# Mutating a minibinder against sand fly salivary protein SP02

The target is SP02, a 17 kDa salivary protein from Phlebotomus sand flies. The site is a mostly helical surface where aromatic and aliphatic side chains lie among charged ones. The binder has 67 residues and meets this surface mainly through its second helix. All structures here are computed, so every effect on binding is a prediction rather than a measurement.

Target sequence: MKQLPVILLASVFLIAKCRSEKPEYKCRRDFKTEDKNCFLSCTFKNCHFIDNKFRIERKNIENYKKFITDYKTLKPNVSEKDLEKHLLDCWDKFQKSPEASTRPEKCEKVNNFERCVIDKNIFDYPIYFNALKKINYITKV

Starting binder: MTKEERKEFDKRFKKIVKAFKEISAEDMTPEEIEDELPWLYMFWWGVFNLGPKLTAEELVNEFRKLN

This is the structural model for those sequences.
Amino acid sequence: MKQLPVILLASVFLIAKCRSEKPEYKCRRDFKTEDKNCFLSCTFKNCHFIDNKFRIERKNIENYKKFITDYKTLKPNVSEKDLEKHLLDCWDKFQKSPEASTRPEKCEKVNNFERCVIDKNIFDYPIYFNALKKINYITKV
Amino acid sequence: MTKEERKEFDKRFKKIVKAFKEISAEDMTPEEIEDELPWLYMFWWGVFNLGPKLTAEELVNEFRKLN
């Protein structure tokens, strides 16, 4: 029981950080008025998978890994060690990719990072997508 | 994504949106449909990069299975 409250608090805390009526509505509004390629970055910022300057730090990778595992988005034969190695490989590629100076370029770098992550065929993609959508506190039930 | 890929991606997205509106008209309001378009775009981006070639209707049906 004592370990369970700590685990529940961590999960609720992550959900609360990703779930906000105003932040996901801002992403939808910006989608209509800005580069559509930046919607993913907006959702990743809400979830703290990237920071407000489009950077990916160790904490962001930890948040993303925790999301992936907590929502059981991986195929059955994929270990946590396989996931971690893959995330670190994609993070390294992100860090080594050309510097981005404009918002569209920064958003494209983030899109490429997520593409790297999901392209390894280690996810049940519909489950992954649905989990990402739900933690961003969209209006659909 | 190249400029040519972007053009094809966006052209196809228009067809996907049309299919989504037609299929969803019975159980979603126009406002609910508009609210889903960014997520439909993101789902299409994932399928475009990862998945088999789906018709617009097949993609919409897969998207609608998600809660």
């Amino acid at each position: 029981m004592k370990q369970l409250p700590v685990i529940l608090l961590a999960s609720v805390f992550l959900i609360a950080k990703c779930r906000s009526e105003k932040p996901e509505y801002k992403c939808r509004r910006d989608f209509k008025t800005e580069d559509k390629n930046c919607f993913l970055s907006c959702t990743f910022k809400n979830c703290h998978f990237i920071d407000n300057k489009f950077r990916i730090e160790r904490k962001n990778i930890e948040n993303y890994k925790k999301f992936i595992t907590d929502y059981k988005t991986l195929k059955p034969n994929v270990s946590e060690k396989d996931l971690e190695k893959h995330l670190l490989d994609c993070w390294d590629k992100f860090q080594k990719s050309p510097e981005a100076s404009t918002r569209p370029e920064k958003c494209e770098k983030v899109n490429n990072f997520e593409r790297c992550v999901i392209d390894k065929n280690i996810f049940d993609y519909p489950i992954y997508f649905n989990a990402l959508k739900k933690i961003n506190y969209i209006t659909k039930v | 994504m190249t400029k040519e890929e972007r053009k094809e991606f966006d052209k196809r997205f228009k067809k996907i949106v049309k299919a989504f509106k037609e299929i969803s008209a019975e159980d979603m309001t126009p406002e609910e449909i508009e609210d889903e378009l960014p997520w439909l775009y993101m789902f299409w981006w994932g399928v475009f990069n990862l998945g088999p070639k789906l018709t617009a209707e097949e993609l919409v049906n897969e998207f609608r299975k998600l809660n």

Residues belong to the binder unless marked as the target's.

## 1. R6→Q, M42→L, W45→R, V47→M

In helix 1, R6 hydrogen-bonds to target N37. In helix 2, M42 rests on target F39 and L40, W45 lies against target N111 and R115, and V47 has no stable partner. These mutations are predicted to tighten the binder's grip, and all are kept.

Q6 loses its contact, but R45 hydrogen-bonds to target N37 and pairs with target E108, despite the like charge of target R115 nearby. L42 keeps the packing and adds a backbone hydrogen bond to target Y125, which M47 also touches. Any of these gains may contribute.

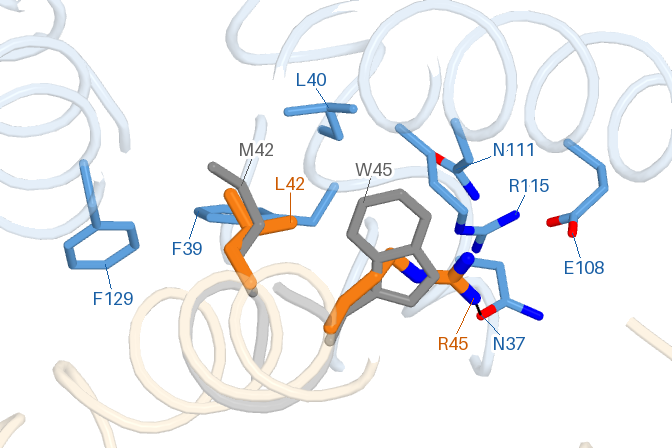
M42→L and W45→R near target F39, L40, E108 and R115, with old side chains gray, new ones orange and target residues blue. The close-ups each come from a single predicted structure, whose polar contacts are dashed; the text counts only contacts that most of the models share.

## 2. Y41→F, L42→F, G46→L, L66→M

Y41 touches target F31, K36 and N37, hydrogen-bonding to the last. L42 contacts target F39, L40 and Y125, G46 grazes target I118 and Y125, and loop residue L66 covers target P126 and F129. The predicted result is a large setback.

F41 loses target N37, F42 shifts toward target F129 and L132, L46 reaches target I118 and F129, and M66 keeps the old partners. Positions 42, 43 and 47 all lose target Y125, perhaps displaced by the added bulk.

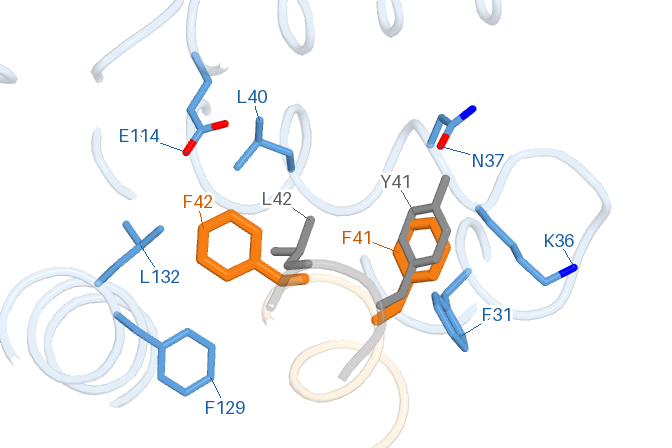
L42→F and Y41→F near target F31, K36, L40 and F129.

## 3. L37→G, L42→I, F43→L

In helix 2, L37 brushes target F31, L42 contacts target F39, L40 and Y125, and F43 spans target Y125 and F129. The variant is expected to stick far less well than the best design so far.

Positions 42 and 43 both lose target Y125, which a new salt bridge from E34 to target K32 apparently cannot offset. Glycine may also destabilize the helix.

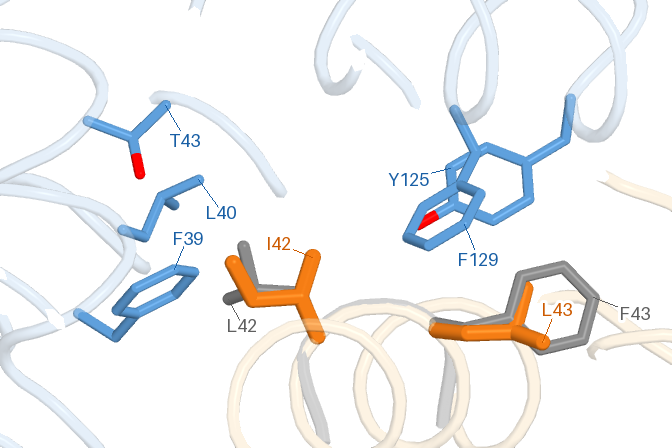
L42→I and F43→L near target F39, L40, Y125 and F129.

## 4. W39→D, F43→A, R45→Y, N49→R

W39 sits among target F39, T43, F129, L132, K133 and N136, while F43 covers target Y125 and F129. R45 pairs with target E108, and N49 skims target R115 and D119. Modeling suggests that the mutations greatly loosen binding.

No reliable binding arrangement emerges. Removing two large aromatics from a hydrophobic patch is a plausible cause, though no mutation is isolated.

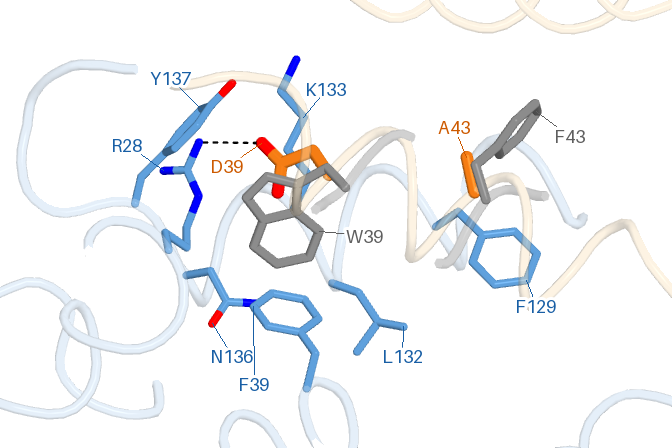
W39→D and F43→A near target F39, F129, L132 and K133.

## 5. P38→L

P38, in helix 2, nestles against target R28, F31 and F39. With leucine here, the predicted grip is much weaker.

The model cannot place the binder confidently. Proline's compact ring may fit where a longer side chain cannot, or its constrained backbone may shape the helix.

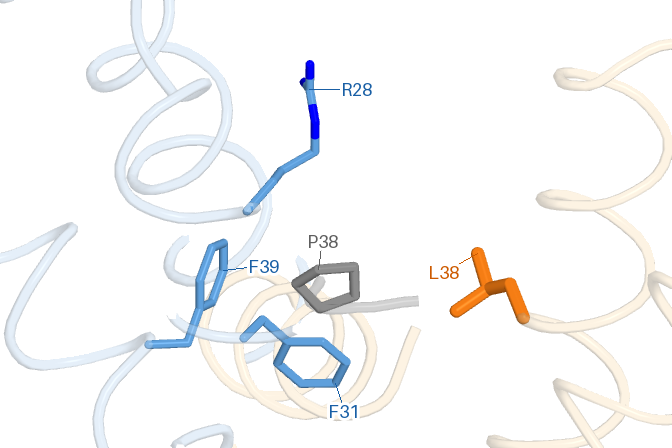
P38→L laid onto the earlier design's pose, beside target R28, F31 and F39.

## 6. D35→Q, P38→Y, F63→W

D35 forms a salt bridge with target R28, P38 touches target R28, F31 and F39, and F63 in helix 3 leans on target F129. The computed outcome is a major setback.

The binder's position is again uncertain. This fits a need for proline at 38, although the lost charge or the larger tryptophan could also matter.

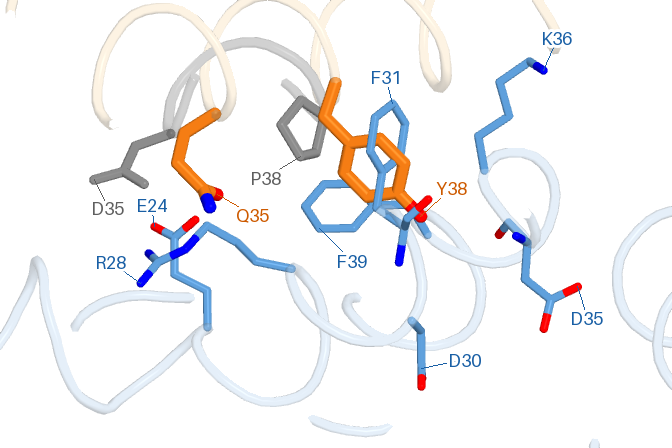
P38→Y and D35→Q laid onto the earlier design's pose, near target R28, F31 and F39.

## 7. D35→E, E36→D, F43→L, L50→F

D35 and E36 pair with target R28 and K133, respectively. F43 covers target Y125 and F129, and L50, in helix 2, touches target I118 and Y125. This binder is predicted to hold on far more poorly than the best design so far.

D36 keeps its salt bridge, but E35 does not. L43 retains only target F129, and F50 turns to target R115 and D119. As in variants 2 and 3, uncovering target Y125 may be costly.

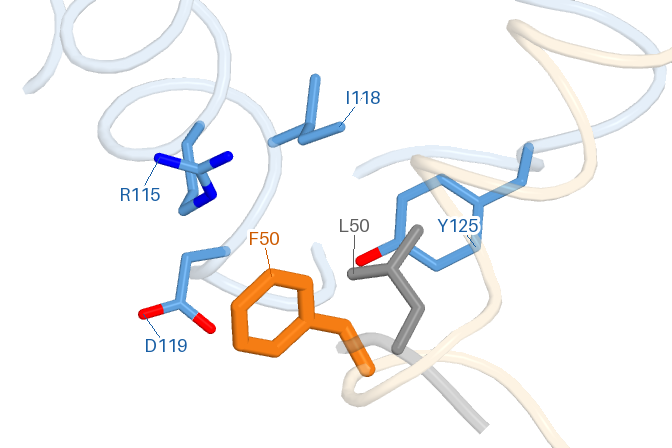
L50→F near target R115, I118, D119 and Y125.

## 8. F63→Y

F63 rests on target F129, and tyrosine adds a hydroxyl to its ring. The model indicates much looser binding.

No dependable pose is found, so contacts cannot explain the result.

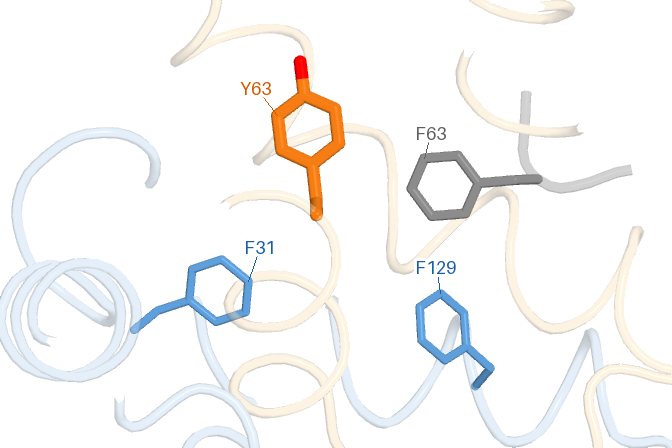
F63→Y laid onto the earlier design's pose, with target F31 and F129.

## 9. Y41→M, N49→L, F63→Y

Y41 contacts target F31, K36 and N37, N49 grazes target R115 and D119, and F63 touches target F129. Together the mutations tighten the predicted grip, and all are carried forward.

M41 keeps target F31 and K36, L49 lies against target R115, and Y63 adds a hydrogen bond to target K133. The gain comes despite losing the bonds from position 41 to target N37 and from R45 to target E108. Since F63→Y alone fares badly, its effect seems to depend on the accompanying mutations.

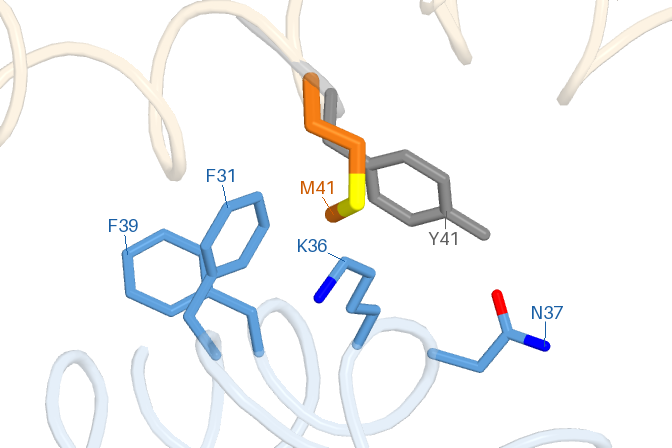
Y41→M near target F31, K36, N37 and F39.

## 10. P52→K

P52 lies in a loop, without lasting target contact. The mutation is a predicted improvement and is retained.

K52 has no stable partner either, while R45 stops packing against target N111 and L50 leaves target I118. The contacts do not explain the gain, though a more flexible loop might.

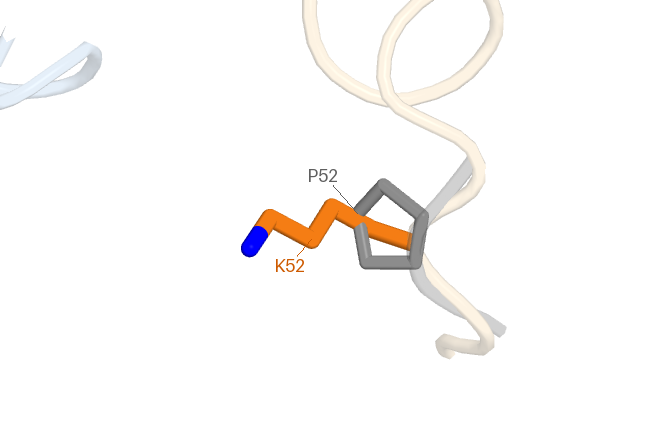
P52→K, with no target residue close enough to draw.

## 11. E26→K

E26, in helix 1, makes no persistent contact with the target. The binder bearing lysine is expected to stick better, and becomes the best design so far.

K26 also lacks a partner, but F43 now reaches target P126. The charge reversal presumably acts indirectly.

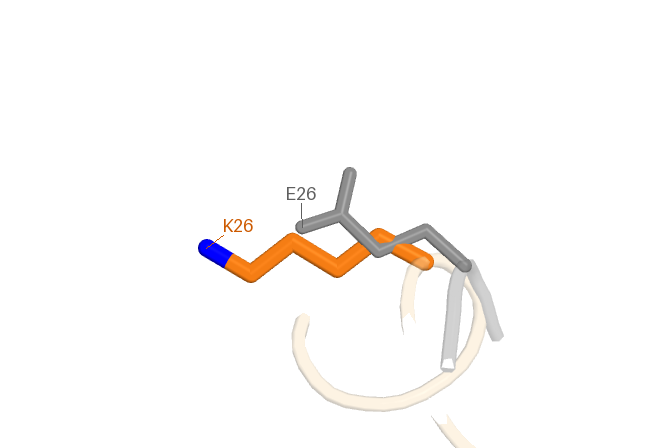
E26→K, with no target residue near enough to show.

## 12. E32→W, D35→Y, M41→I, L42→M

E32, in helix 2, has no steady partner, and D35 pairs with target R28. M41 now touches only target F31, while L42 covers target F39, L40 and F129 and bonds through its backbone to target Y125. The modeled complex suggests far weaker binding.

W32 finds no partner, and I41 stays on target F31. Y35 spreads over target E24, Y25 and R28 without a salt bridge, and M42 gains target L132 but loses the backbone bond. The extra packing seems not to replace these polar links.

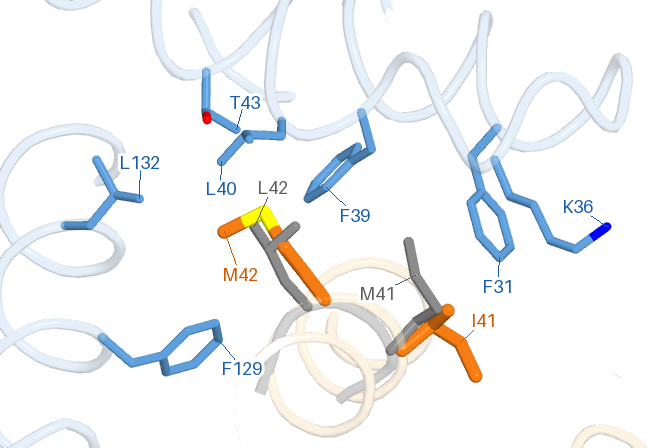
L42→M and M41→I near target F31, F39, L40 and F129.

## 13. F43→H

F43 lies across target Y125, P126 and F129. Histidine loosens the predicted grip.

H43 keeps only target F129. Like leucine earlier, the smaller side chain appears unable to span this patch, and it is also more polar.

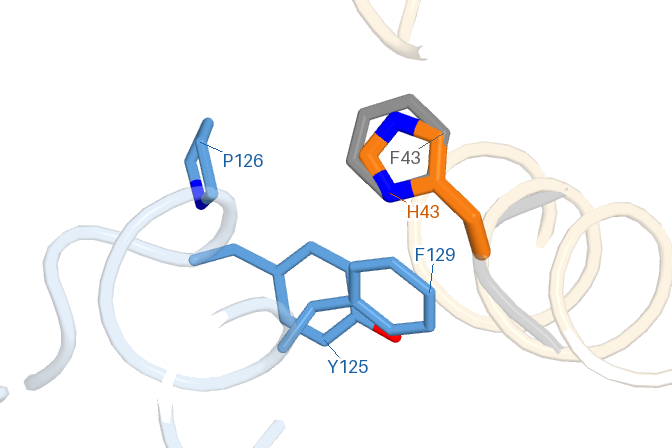
F43→H beside target Y125, P126 and F129.

## 14. D35→E, G46→K, Y63→F

D35 pairs with target R28, G46 skims target I118 and Y125, and Y63 touches target F129 and hydrogen-bonds to target K133. The prediction is a severe setback.

The binder has no convincing placement. Lysine may crowd position 46, as leucine may have in variant 2, but the other mutations could share responsibility.

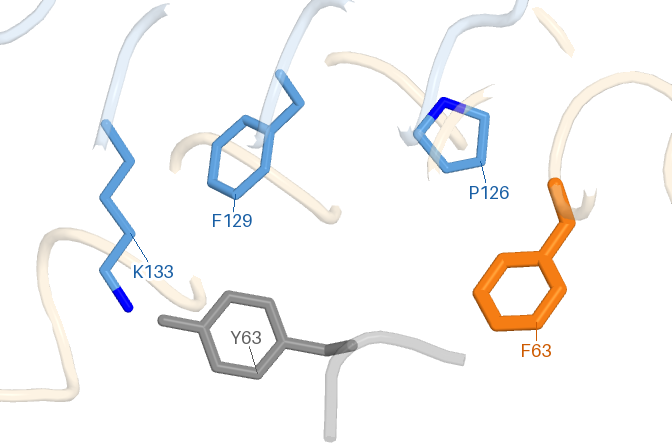
Y63→F laid onto the earlier design's pose, near target P126, F129 and K133.

## 15. L42→E

L42 sits against target F39, L40 and F129, with a backbone bond to target Y125. The glutamate variant is predicted to adhere far worse than the best design so far.

E42 keeps that bond but loses target F129 and brings a negative charge near target E114. R45 loses its links to target E114 and N111, and D35 its salt bridge, despite some new contacts elsewhere. Charge repulsion in a hydrophobic setting is the likely cause.

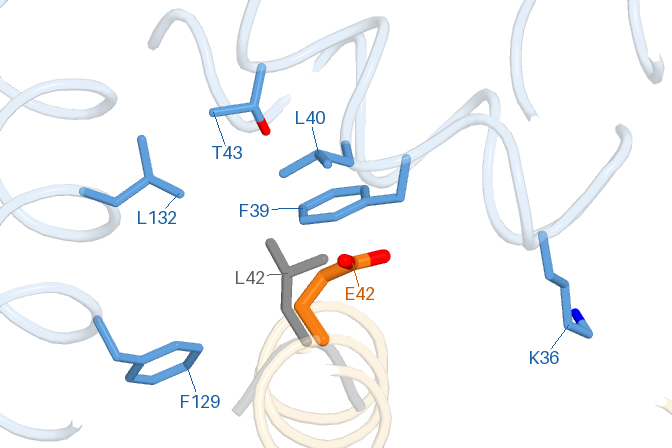
L42→E near target F39, L40, F129 and L132.

## 16. E31→Q, E36→D, W39→Q, L42→E

E31, in helix 2, has no lasting contact, and E36 pairs with target K133. W39 and L42 cover the patch around target F39 and F129. Modeling points to much looser binding.

Q31 grazes target K32, and D36 keeps its salt bridge while adding a hydrogen bond to target Y137. Q39 retains only target F39 and K133, E42 again approaches target E114, and F43 loses target Y125 and P126. Since L42→E alone is very damaging in the model, the cost of W39→Q is unclear.

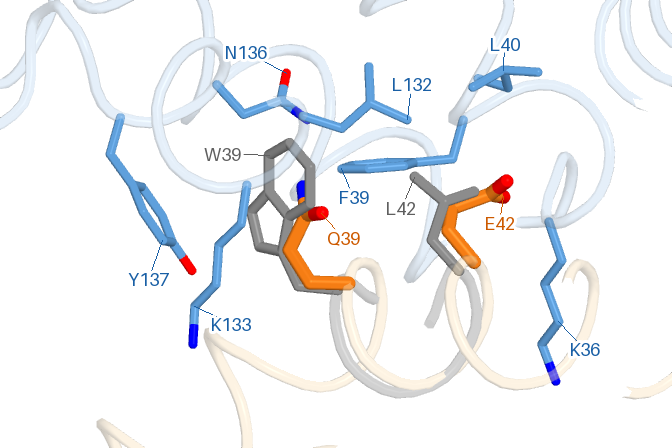
W39→Q and L42→E near target F39, L40, L132 and K133.

## The resulting design

Variant 11 is the best overall, with a confidently modeled interface and far better predicted binding than the start. It carries R6→Q, E26→K, Y41→M, M42→L, W45→R, V47→M, N49→L, P52→K and F63→Y.

Final binder: MTKEEQKEFDKRFKKIVKAFKEISAKDMTPEEIEDELPWLMLFWRGMFLLGKKLTAEELVNEYRKLN

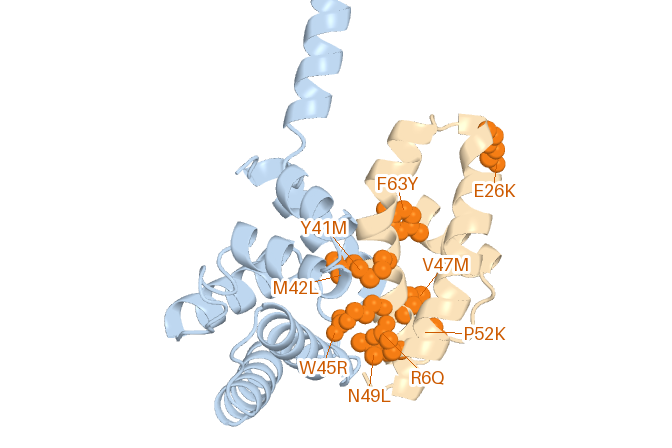
The final complex, with the target pale blue, the binder pale orange and side chains that differ from the start as orange spheres.

## What the target wants

The predictions favor a hydrophobic center on helix 2: compact proline at 38 against target F31 and F39, leucine at 42 beside target F39 and L40, and phenylalanine at 43 across target Y125, P126 and F129. Single mutations support each of these. Tryptophan at 39 also appears important, though it is never changed alone. M47 and L50 add cover over target Y125, and L66 over target P126 and F129.

Around this center, the favored design pairs D35 with target R28, E36 with target K133, R45 with target E114 and E5 with target R115. Y63 is favored alongside M41 and L49, and lysines at 26 and 52 help without steady target contact.

The predictions argue against enlarging position 38, shrinking position 43 or placing an acid at 42. More tentatively, they disfavor bulk at 46, replacing D35 and uncovering target Y125.